Student: The target is an ATP-binding protein from Alphaproteobacteria, and the binder is a 69-residue minibinder.

Target: MDQHFITITGAHGVGKTSLIEEVTAQAARREDISVIREPAREIAKRGFYVNDKISLDGVFEYLGYCLAEVRQVQTKLVLTDRSILDLYAYTRDQFPHRFSYSLEKLIVEQIHAEKHRTRLYVYLPIEFPMEHDELRPADLEYQAYIDGVIRELLDHFRMPTLEVRGTIEERSSKLLEAISSLSEVA

Starting binder: SEIDEEFAAILDVNKPPSKESIIKFLKKQPKKLVKYLINFLSAYFASNGLDDIADFAAQKDILDIVLSN

A model of the two together, with the target as the first chain:
Amino acid sequence: MDQHFITITGAHGVGKTSLIEEVTAQAARREDISVIREPAREIAKRGFYVNDKISLDGVFEYLGYCLAEVRQVQTKLVLTDRSILDLYAYTRDQFPHRFSYSLEKLIVEQIHAEKHRTRLYVYLPIEFPMEHDELRPADLEYQAYIDGVIRELLDHFRMPTLEVRGTIEERSSKLLEAISSLSEVA
Amino acid sequence: SEIDEEFAAILDVNKPPSKESIIKFLKKQPKKLVKYLINFLSAYFASNGLDDIADFAAQKDILDIVLSN
Repeated sequence: MDQHFITITGAHGVGKTSLIEEVTAQAARREDISVIREPAREIAKRGFYVNDKISLDGVFEYLGYCLAEVRQVQTKLVLTDRSILDLYAYTRDQFPHRFSYSLEKLIVEQIHAEKHRTRLYVYLPIEFPMEHDELRPADLEYQAYIDGVIRELLDHFRMPTLEVRGTIEERSSKLLEAISSLSEVA
Repeated sequence: SEIDEEFAAILDVNKPPSKESIIKFLKKQPKKLVKYLINFLSAYFASNGLDDIADFAAQKDILDIVLSN
């Protein structure tokens, strides 16, 4: 059975969750859909972060979660809220200082495997300066840094990428069109 | 390092590790990490079609075996 794995990626604060909720609600009216929830959100509930950096335990839990969820979903359409590509984007600045070269090699190998099973990476860029008055300049710099790393990784691995921008309605419409096209090409 | 080489060997799907090699590797790891490594290794081997090794890694008593010595 051919499954269509679609990974939603982008820096924090760009609206990934809202997009996934909107597209899931519309797509579920027409077909069965599974959503693989953001691994970091589930892992953060368990205290795997120290000073806003993922621990080694958290890295292995993230990897295990991603692999297990991919194996468990049975629907033809699967939306993934981030993936192993995002794990690398958020950890790359920590190699080789905090994590071993063998772990980095493992993560890269898993990104290649992820690409093999993934039909599309949906990328949400940063479109506007953040409106949150509580954000500090360093938070905005970090968001921009992560955004740049994600774009670099999408290019480096030559991921099949769809950029979505604009209002929630515009982004949702473009993603739903891409989903329909994947079903026709299967 | 020797740990890096052993880790790479554990992950080699073309020359799958023995059960003894997995236990030996896990005994060298920090105790806090062992649980998460076991869960990852089970998912990793299953995703590569190595069901016998994945089932071994998923056994409930493997954590006790690793920490008992």

Where do they meet?

Tutor: On a mostly helical patch, where target Phe60, Leu63, Leu67 and Leu106 form a hydrophobic surface bordered by polar residues such as Asp57, Arg71 and Ser102. The binder faces it with helices 1 and 3. All structures and binding effects here are computed estimates, untested by experiment.

Student: The starting binder is our working design. What would you expect from a candidate with p.Asp4Glu, p.Phe7Asn and p.Phe40His?

Tutor: Expect much weaker binding, probably. In the working design, binder Asp4 hydrogen-bonds to target Ser102, while binder Phe7 and Phe40 both lie against target Phe60 and Leu106. The candidate cannot be placed reliably. Making both rings polar plausibly costs hydrophobic contact, but the mutations' effects cannot be separated.

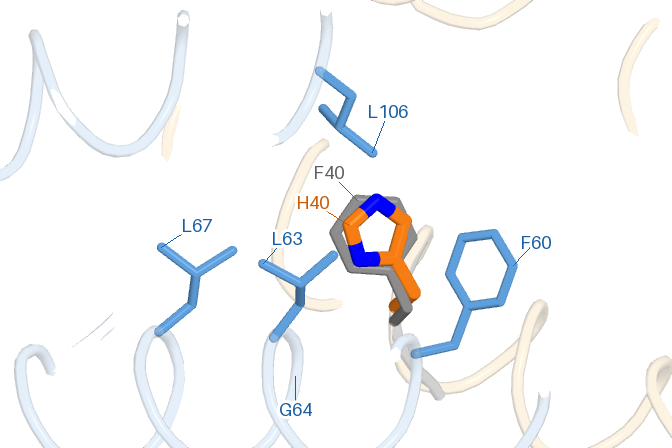
The p.Phe40His mutation, overlaid on the earlier pose near target Phe60, Leu63 and Leu106, with the old side chain gray, the new one orange and target residues blue. In every panel, a dashed line is a polar contact in that particular model; the text counts only contacts that most of the models share.

Student: Is binding lost with p.Phe40Tyr alone?

Tutor: Yes, predicted binding declines sharply. From helix 3, either ring reaches target Phe60, Leu63, Leu67 and Leu106, although binder Asp4 now loses its backbone hydrogen bond to target Ser102. Tyrosine adds only a hydroxyl, so the likely cost is burying a polar group among hydrophobic side chains that cannot replace its bonds to water.

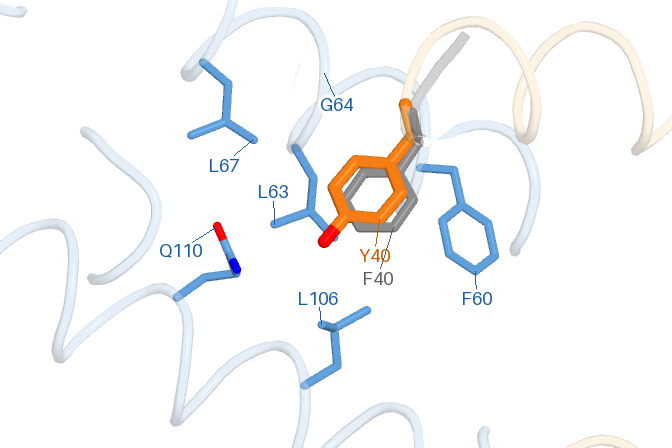
The p.Phe40Tyr mutation among target Phe60, Leu63, Leu67 and Leu106.

Student: Does pairing p.Phe40Tyr with p.Tyr44Phe sacrifice binding strength?

Tutor: Yes, much of the predicted strength is sacrificed. Binder Tyr44, a helical turn from position 40, originally rests against target Gln110. This candidate has no dependable bound arrangement to inspect, but removing the hydroxyl at 44 evidently fails to offset adding one at 40.

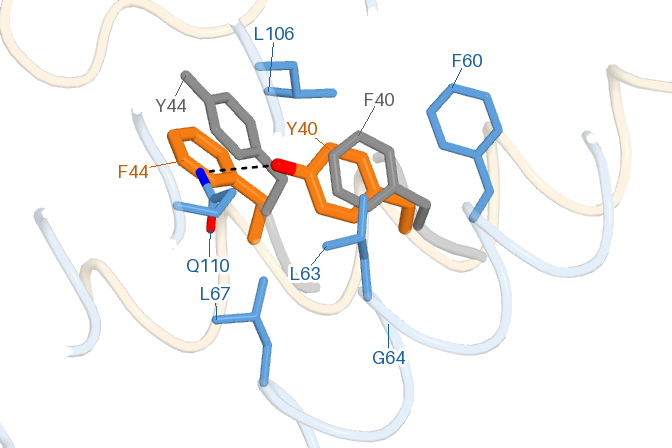
The p.Phe40Tyr and p.Tyr44Phe mutations with target Phe60, Leu106 and Gln110.

Student: Would p.Ile3Phe strengthen the binder's grip?

Tutor: Yes, it strengthens modelled binding. Binder Ile3, in helix 1, makes no lasting contact, whereas Phe3 lies against target Ser100. Binder Tyr44 also gains contact with target Leu106, while Asp4 loses its backbone hydrogen bond to target Ser102. The larger ring probably helps by covering more of the site's edge. This becomes the working design.

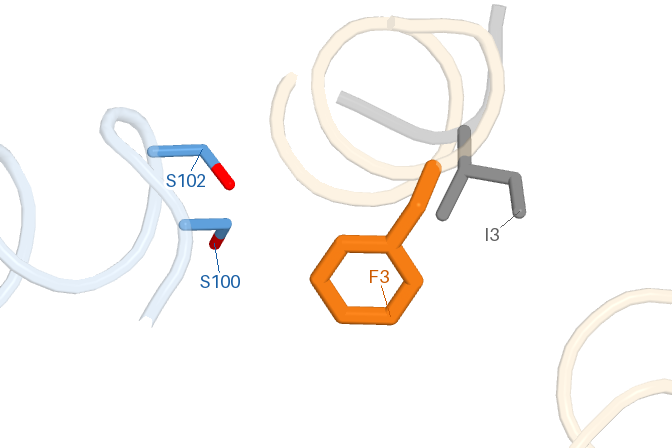
The p.Ile3Phe mutation beside target Ser100 and Ser102.

Student: How do p.Tyr36Gln, p.Phe40Met and p.Asp52Glu affect the thermodynamic favourability of binding?

Tutor: It is predicted to go up. Binder Gln36 keeps tyrosine's contacts with target Asp57 and Glu61 and also touches Phe48. Met40 retains target Phe60, Leu63, Gly64 and Leu106 but gives up Leu67. Position 52, in helix 4, has no persistent contact either way. Binder Phe7 and Leu33 lose touch with target Phe60, so the contacts offer no simple explanation. Flexible, nonpolar methionine may fit more comfortably, though it is not tested alone. All three mutations carry forward.

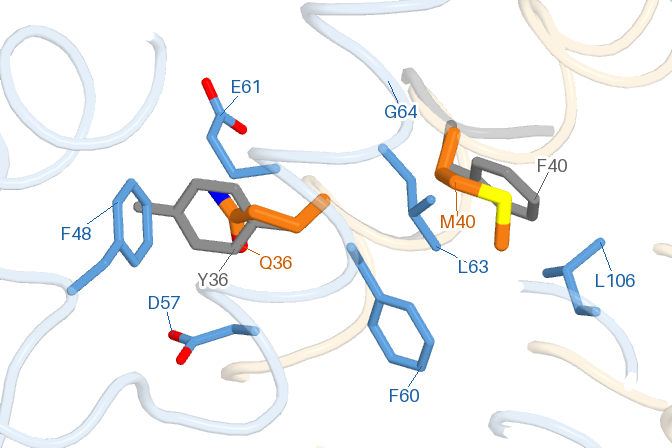
The p.Phe40Met and p.Tyr36Gln mutations with target Asp57, Phe60, Glu61 and Leu106.

Student: Does the binder bind better with p.Lys32Arg?

Tutor: No, the prediction is about the same. Both lysine and arginine at this helix 3 position only graze target Asp57, so exchanging one positive side chain for another probably matters little. The working design keeps Lys32.

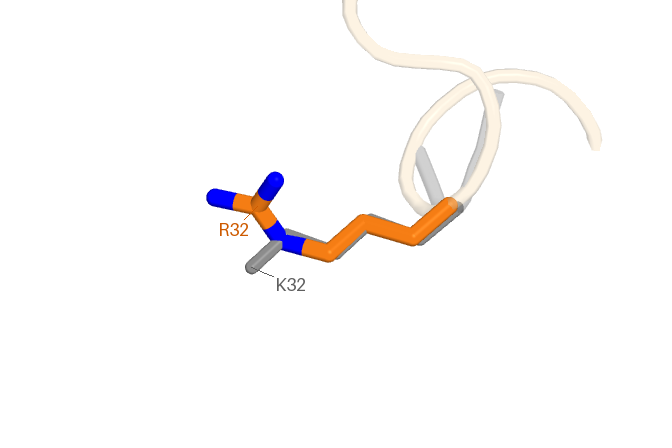
The p.Lys32Arg mutation, with no target residue close enough to draw.

Student: What would you expect from p.Tyr44Ser?

Tutor: Expect far weaker binding. Binder Tyr44 spans target Leu106 and Gln110, and with serine the binder finds no convincing placement. Serine keeps a hydroxyl but has little reach, suggesting that the ring's bulk matters here.

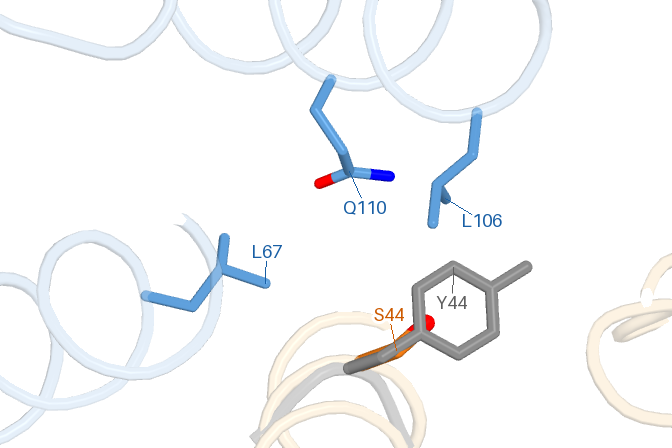
The p.Tyr44Ser mutation, overlaid on the earlier pose near target Leu67, Leu106 and Gln110.

Student: Is binding lost with p.Phe7Tyr?

Tutor: Yes, computed binding falls steeply. Binder Phe7 nestles against target Ser102, Leu103 and Leu106, but tyrosine keeps only Ser102. Binder Asp4 also loses its hydrogen bonds to that serine, and a new salt bridge from binder Asp51 to target Arg71 does not compensate. The hydroxyl probably suits the leucines poorly and unsettles helix 1.

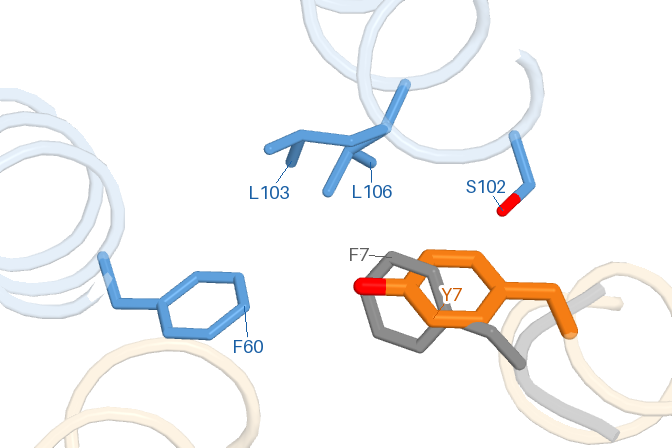
The p.Phe7Tyr mutation with target Phe60, Ser102, Leu103 and Leu106.

Student: Does a candidate with p.Met40Asp, p.Ala43Gln and p.Ala46Ser sacrifice strength?

Tutor: Yes, a large loss is predicted. Along helix 3, Met40 occupies the hydrophobic patch, Ala43 fits against target Gly64 and Leu67, and Ala46 meets target Arg71. The new contacts are unknown because the placement is uncertain. Burying aspartate's charge could be costly, as could crowding glutamine into an alanine-sized space, but no single mutation can be blamed.

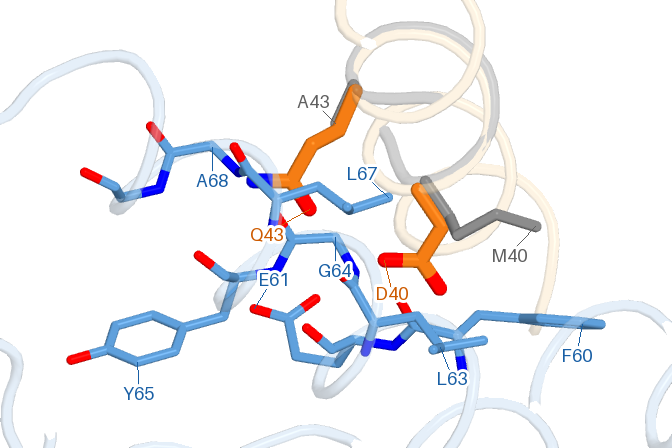
The p.Met40Asp and p.Ala43Gln mutations, overlaid on the earlier pose near target Phe60, Gly64 and Leu67.

Student: Would p.Ala46Gly strengthen the grip?

Tutor: No, it greatly weakens the modelled grip. Binder Ala46 leans on target Arg71, whereas glycine offers a backbone hydrogen bond without that packing. Losing the methyl group probably removes useful contact, and glycine's flexibility may also loosen helix 3.

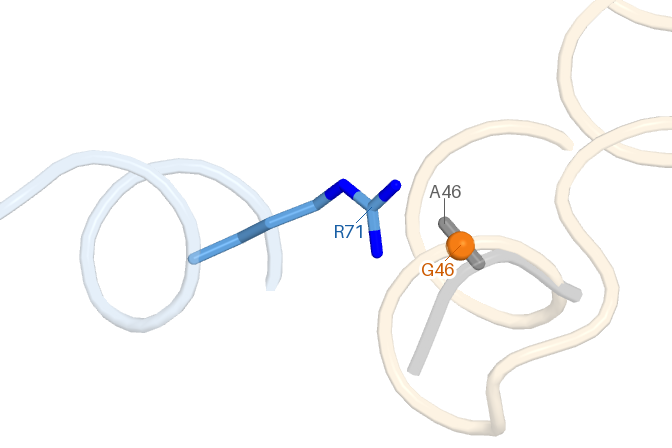
The p.Ala46Gly mutation beside target Arg71.

Student: How does the favourability of binding change with p.Met40Phe and p.Tyr44Phe?

Tutor: It goes down in the prediction. Binder Phe40 regains target Leu67, Phe44 keeps target Leu106 and Gln110, and binder Phe7 and Leu33 touch target Phe60 again. These added contacts do not explain the decline. Methionine's flexibility, the Tyr44 hydroxyl or both may be worth keeping.

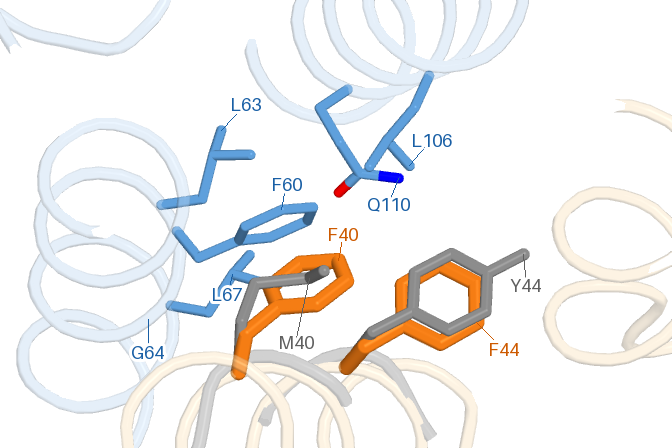
The p.Met40Phe and p.Tyr44Phe mutations with target Phe60, Leu67, Leu106 and Gln110.

Student: Does the binder bind better with p.Leu37Gly, p.Met40Gln and p.Tyr44His?

Tutor: No, it is expected to bind far worse. Binder Leu37 and Met40 normally cover target Phe60, while Met40 and Tyr44 share target Leu106. No trustworthy complex emerges for this candidate. Removing one side chain and making the others more polar probably strips helix 3 of much of its hydrophobic face.

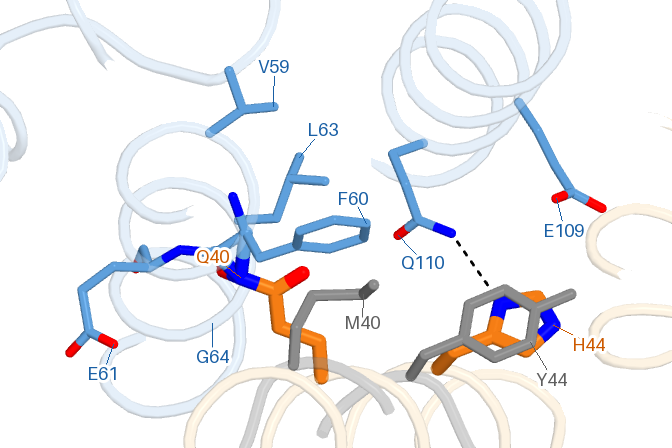
The p.Met40Gln and p.Tyr44His mutations with target Phe60, Leu63 and Gln110.

Student: What would you expect if p.Ala8Glu and p.Ile62Met were applied?

Tutor: Expect stronger binding, probably. Binder Ala8, in helix 1, has no regular partner, but Glu8 reaches target Ser102 and forms a salt bridge with Lys105. Position 62, in helix 5, makes no sustained contact before or after. The charge pair is the likelier explanation, although the mutations are not tested separately. Both enter the working design.

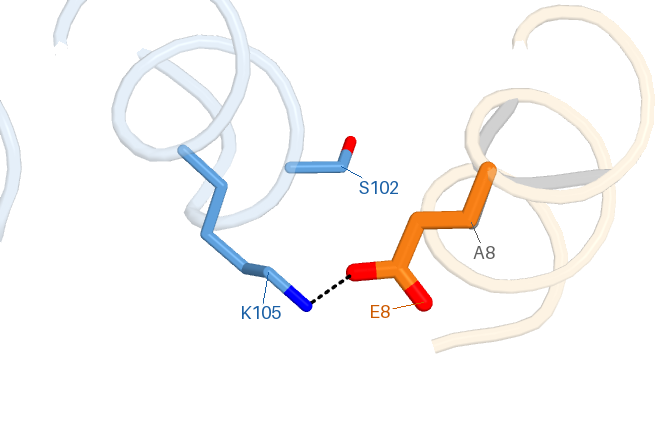
The p.Ala8Glu mutation with target Ser102 and Lys105.

Student: Is binding lost with p.Phe3His, p.Glu8Arg and p.Ser47Gly?

Tutor: Yes, predicted binding drops heavily. Binder His3 loses phenylalanine's contact with target Ser100. Arg8 still touches target Ser102, but puts a positive charge beside Lys105 where the salt bridge was. Binder Ser47 brushes target Leu67 and Arg71, glycine only the latter, and binder Ala43 loses target Gly64. Repulsion and reduced packing may both contribute.

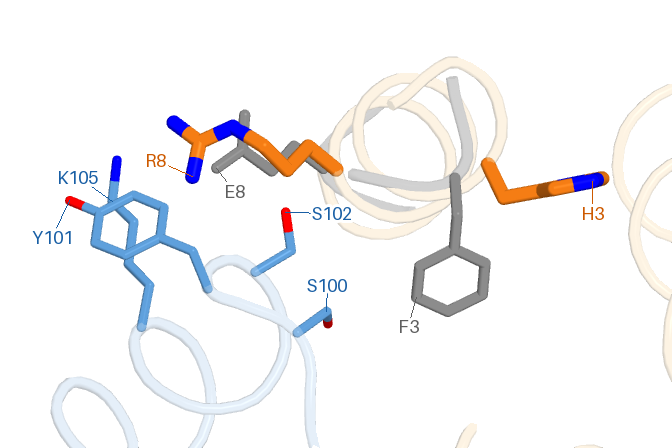
The p.Glu8Arg and p.Phe3His mutations with target Ser100, Ser102 and Lys105.

Student: Do p.Gln36Asn, p.Leu37Ser and p.Ala43His sacrifice binding strength?

Tutor: Yes, computed strength is greatly reduced. In the working design, Gln36 meets target Asp57 and Glu61, Leu37 meets target Phe60, and Ala43 sits by target Gly64 and Leu67. The candidate's placement is too doubtful to read. The shorter side chains may fall short of their partners, while histidine may crowd the target helix.

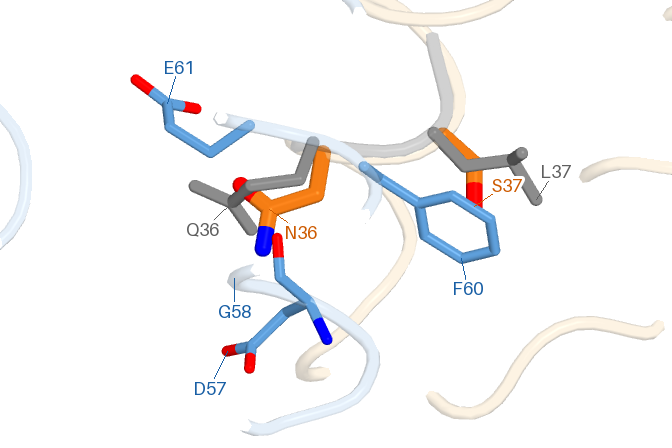
The p.Gln36Asn and p.Leu37Ser mutations, overlaid on the earlier pose near target Asp57, Phe60 and Glu61.

Student: Would p.Phe7His with p.Leu33Ala strengthen the grip?

Tutor: No, the predicted grip weakens, and the binder sits differently. Its position 7 leaves target Ser102, Leu103 and Leu106 and merely skims Gly47 and Phe48. Its position 33 moves from target Leu56 and Asp57 to Gly64 and Ala68. Together, the original hydrophobic side chains probably help hold the binder in register.

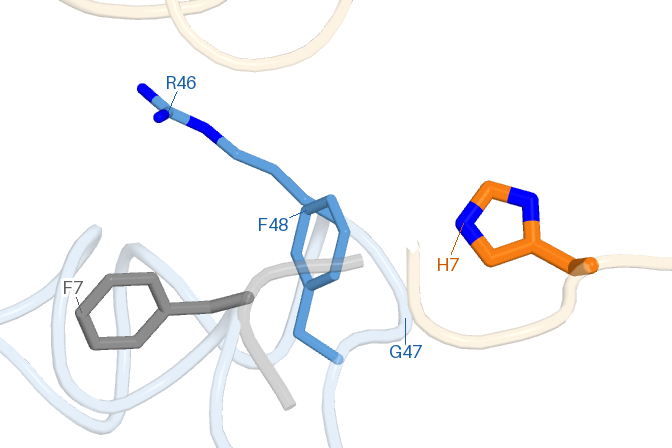
The p.Phe7His mutation, with the old binder overlaid on the new pose near target Arg46, Gly47 and Phe48.

Student: Which design comes out best overall?

Tutor: The working design carrying p.Ile3Phe, p.Ala8Glu, p.Tyr36Gln, p.Phe40Met, p.Asp52Glu and p.Ile62Met. It is predicted to bind far better than the start, with a confidently modelled interface.

Final binder: SEFDEEFEAILDVNKPPSKESIIKFLKKQPKKLVKQLINMLSAYFASNGLDEIADFAAQKDMLDIVLSN

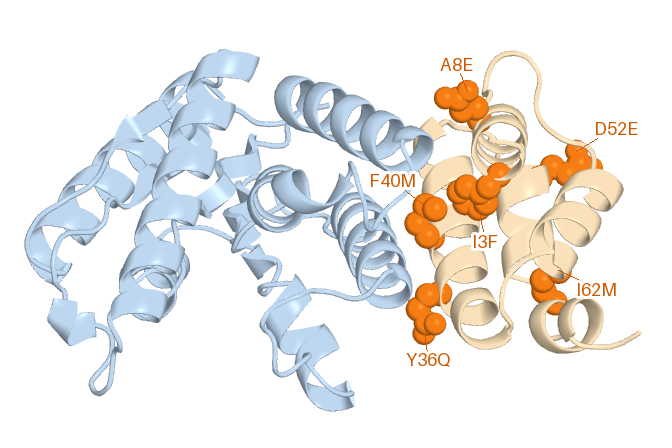
The whole final complex, with the target pale blue, the binder pale orange and side chains that differ from the start as orange spheres.

Student: So what does this target want from a binder?

Tutor: The predictions favour a hydrophobic centre: binder Met40 and Leu37 over target Phe60, Phe7 against target Leu103 and Leu106, and Leu11 and the Tyr44 ring also on target Leu106. Small side chains appear to suit the close approach of helix 3, with Ala43 by target Gly64 and Leu67 and Ala46 by target Arg71.

Around that centre, the favoured design places Phe3 on target Ser100, hydrogen-bonding Asp4 at target Ser102, negative Glu8 opposite target Lys105, Leu33 by target Leu56, and neutral, polar Gln36 beside target Asp57 and Glu61. Several of these preferences rest only on contacts or combined mutations.

The clearest things to avoid are tyrosine at binder position 7 or 40, serine at 44 and glycine at 46. Less directly, the predictions also disfavour other polar residues in the centre, bulk at 43 and positive charge at 8.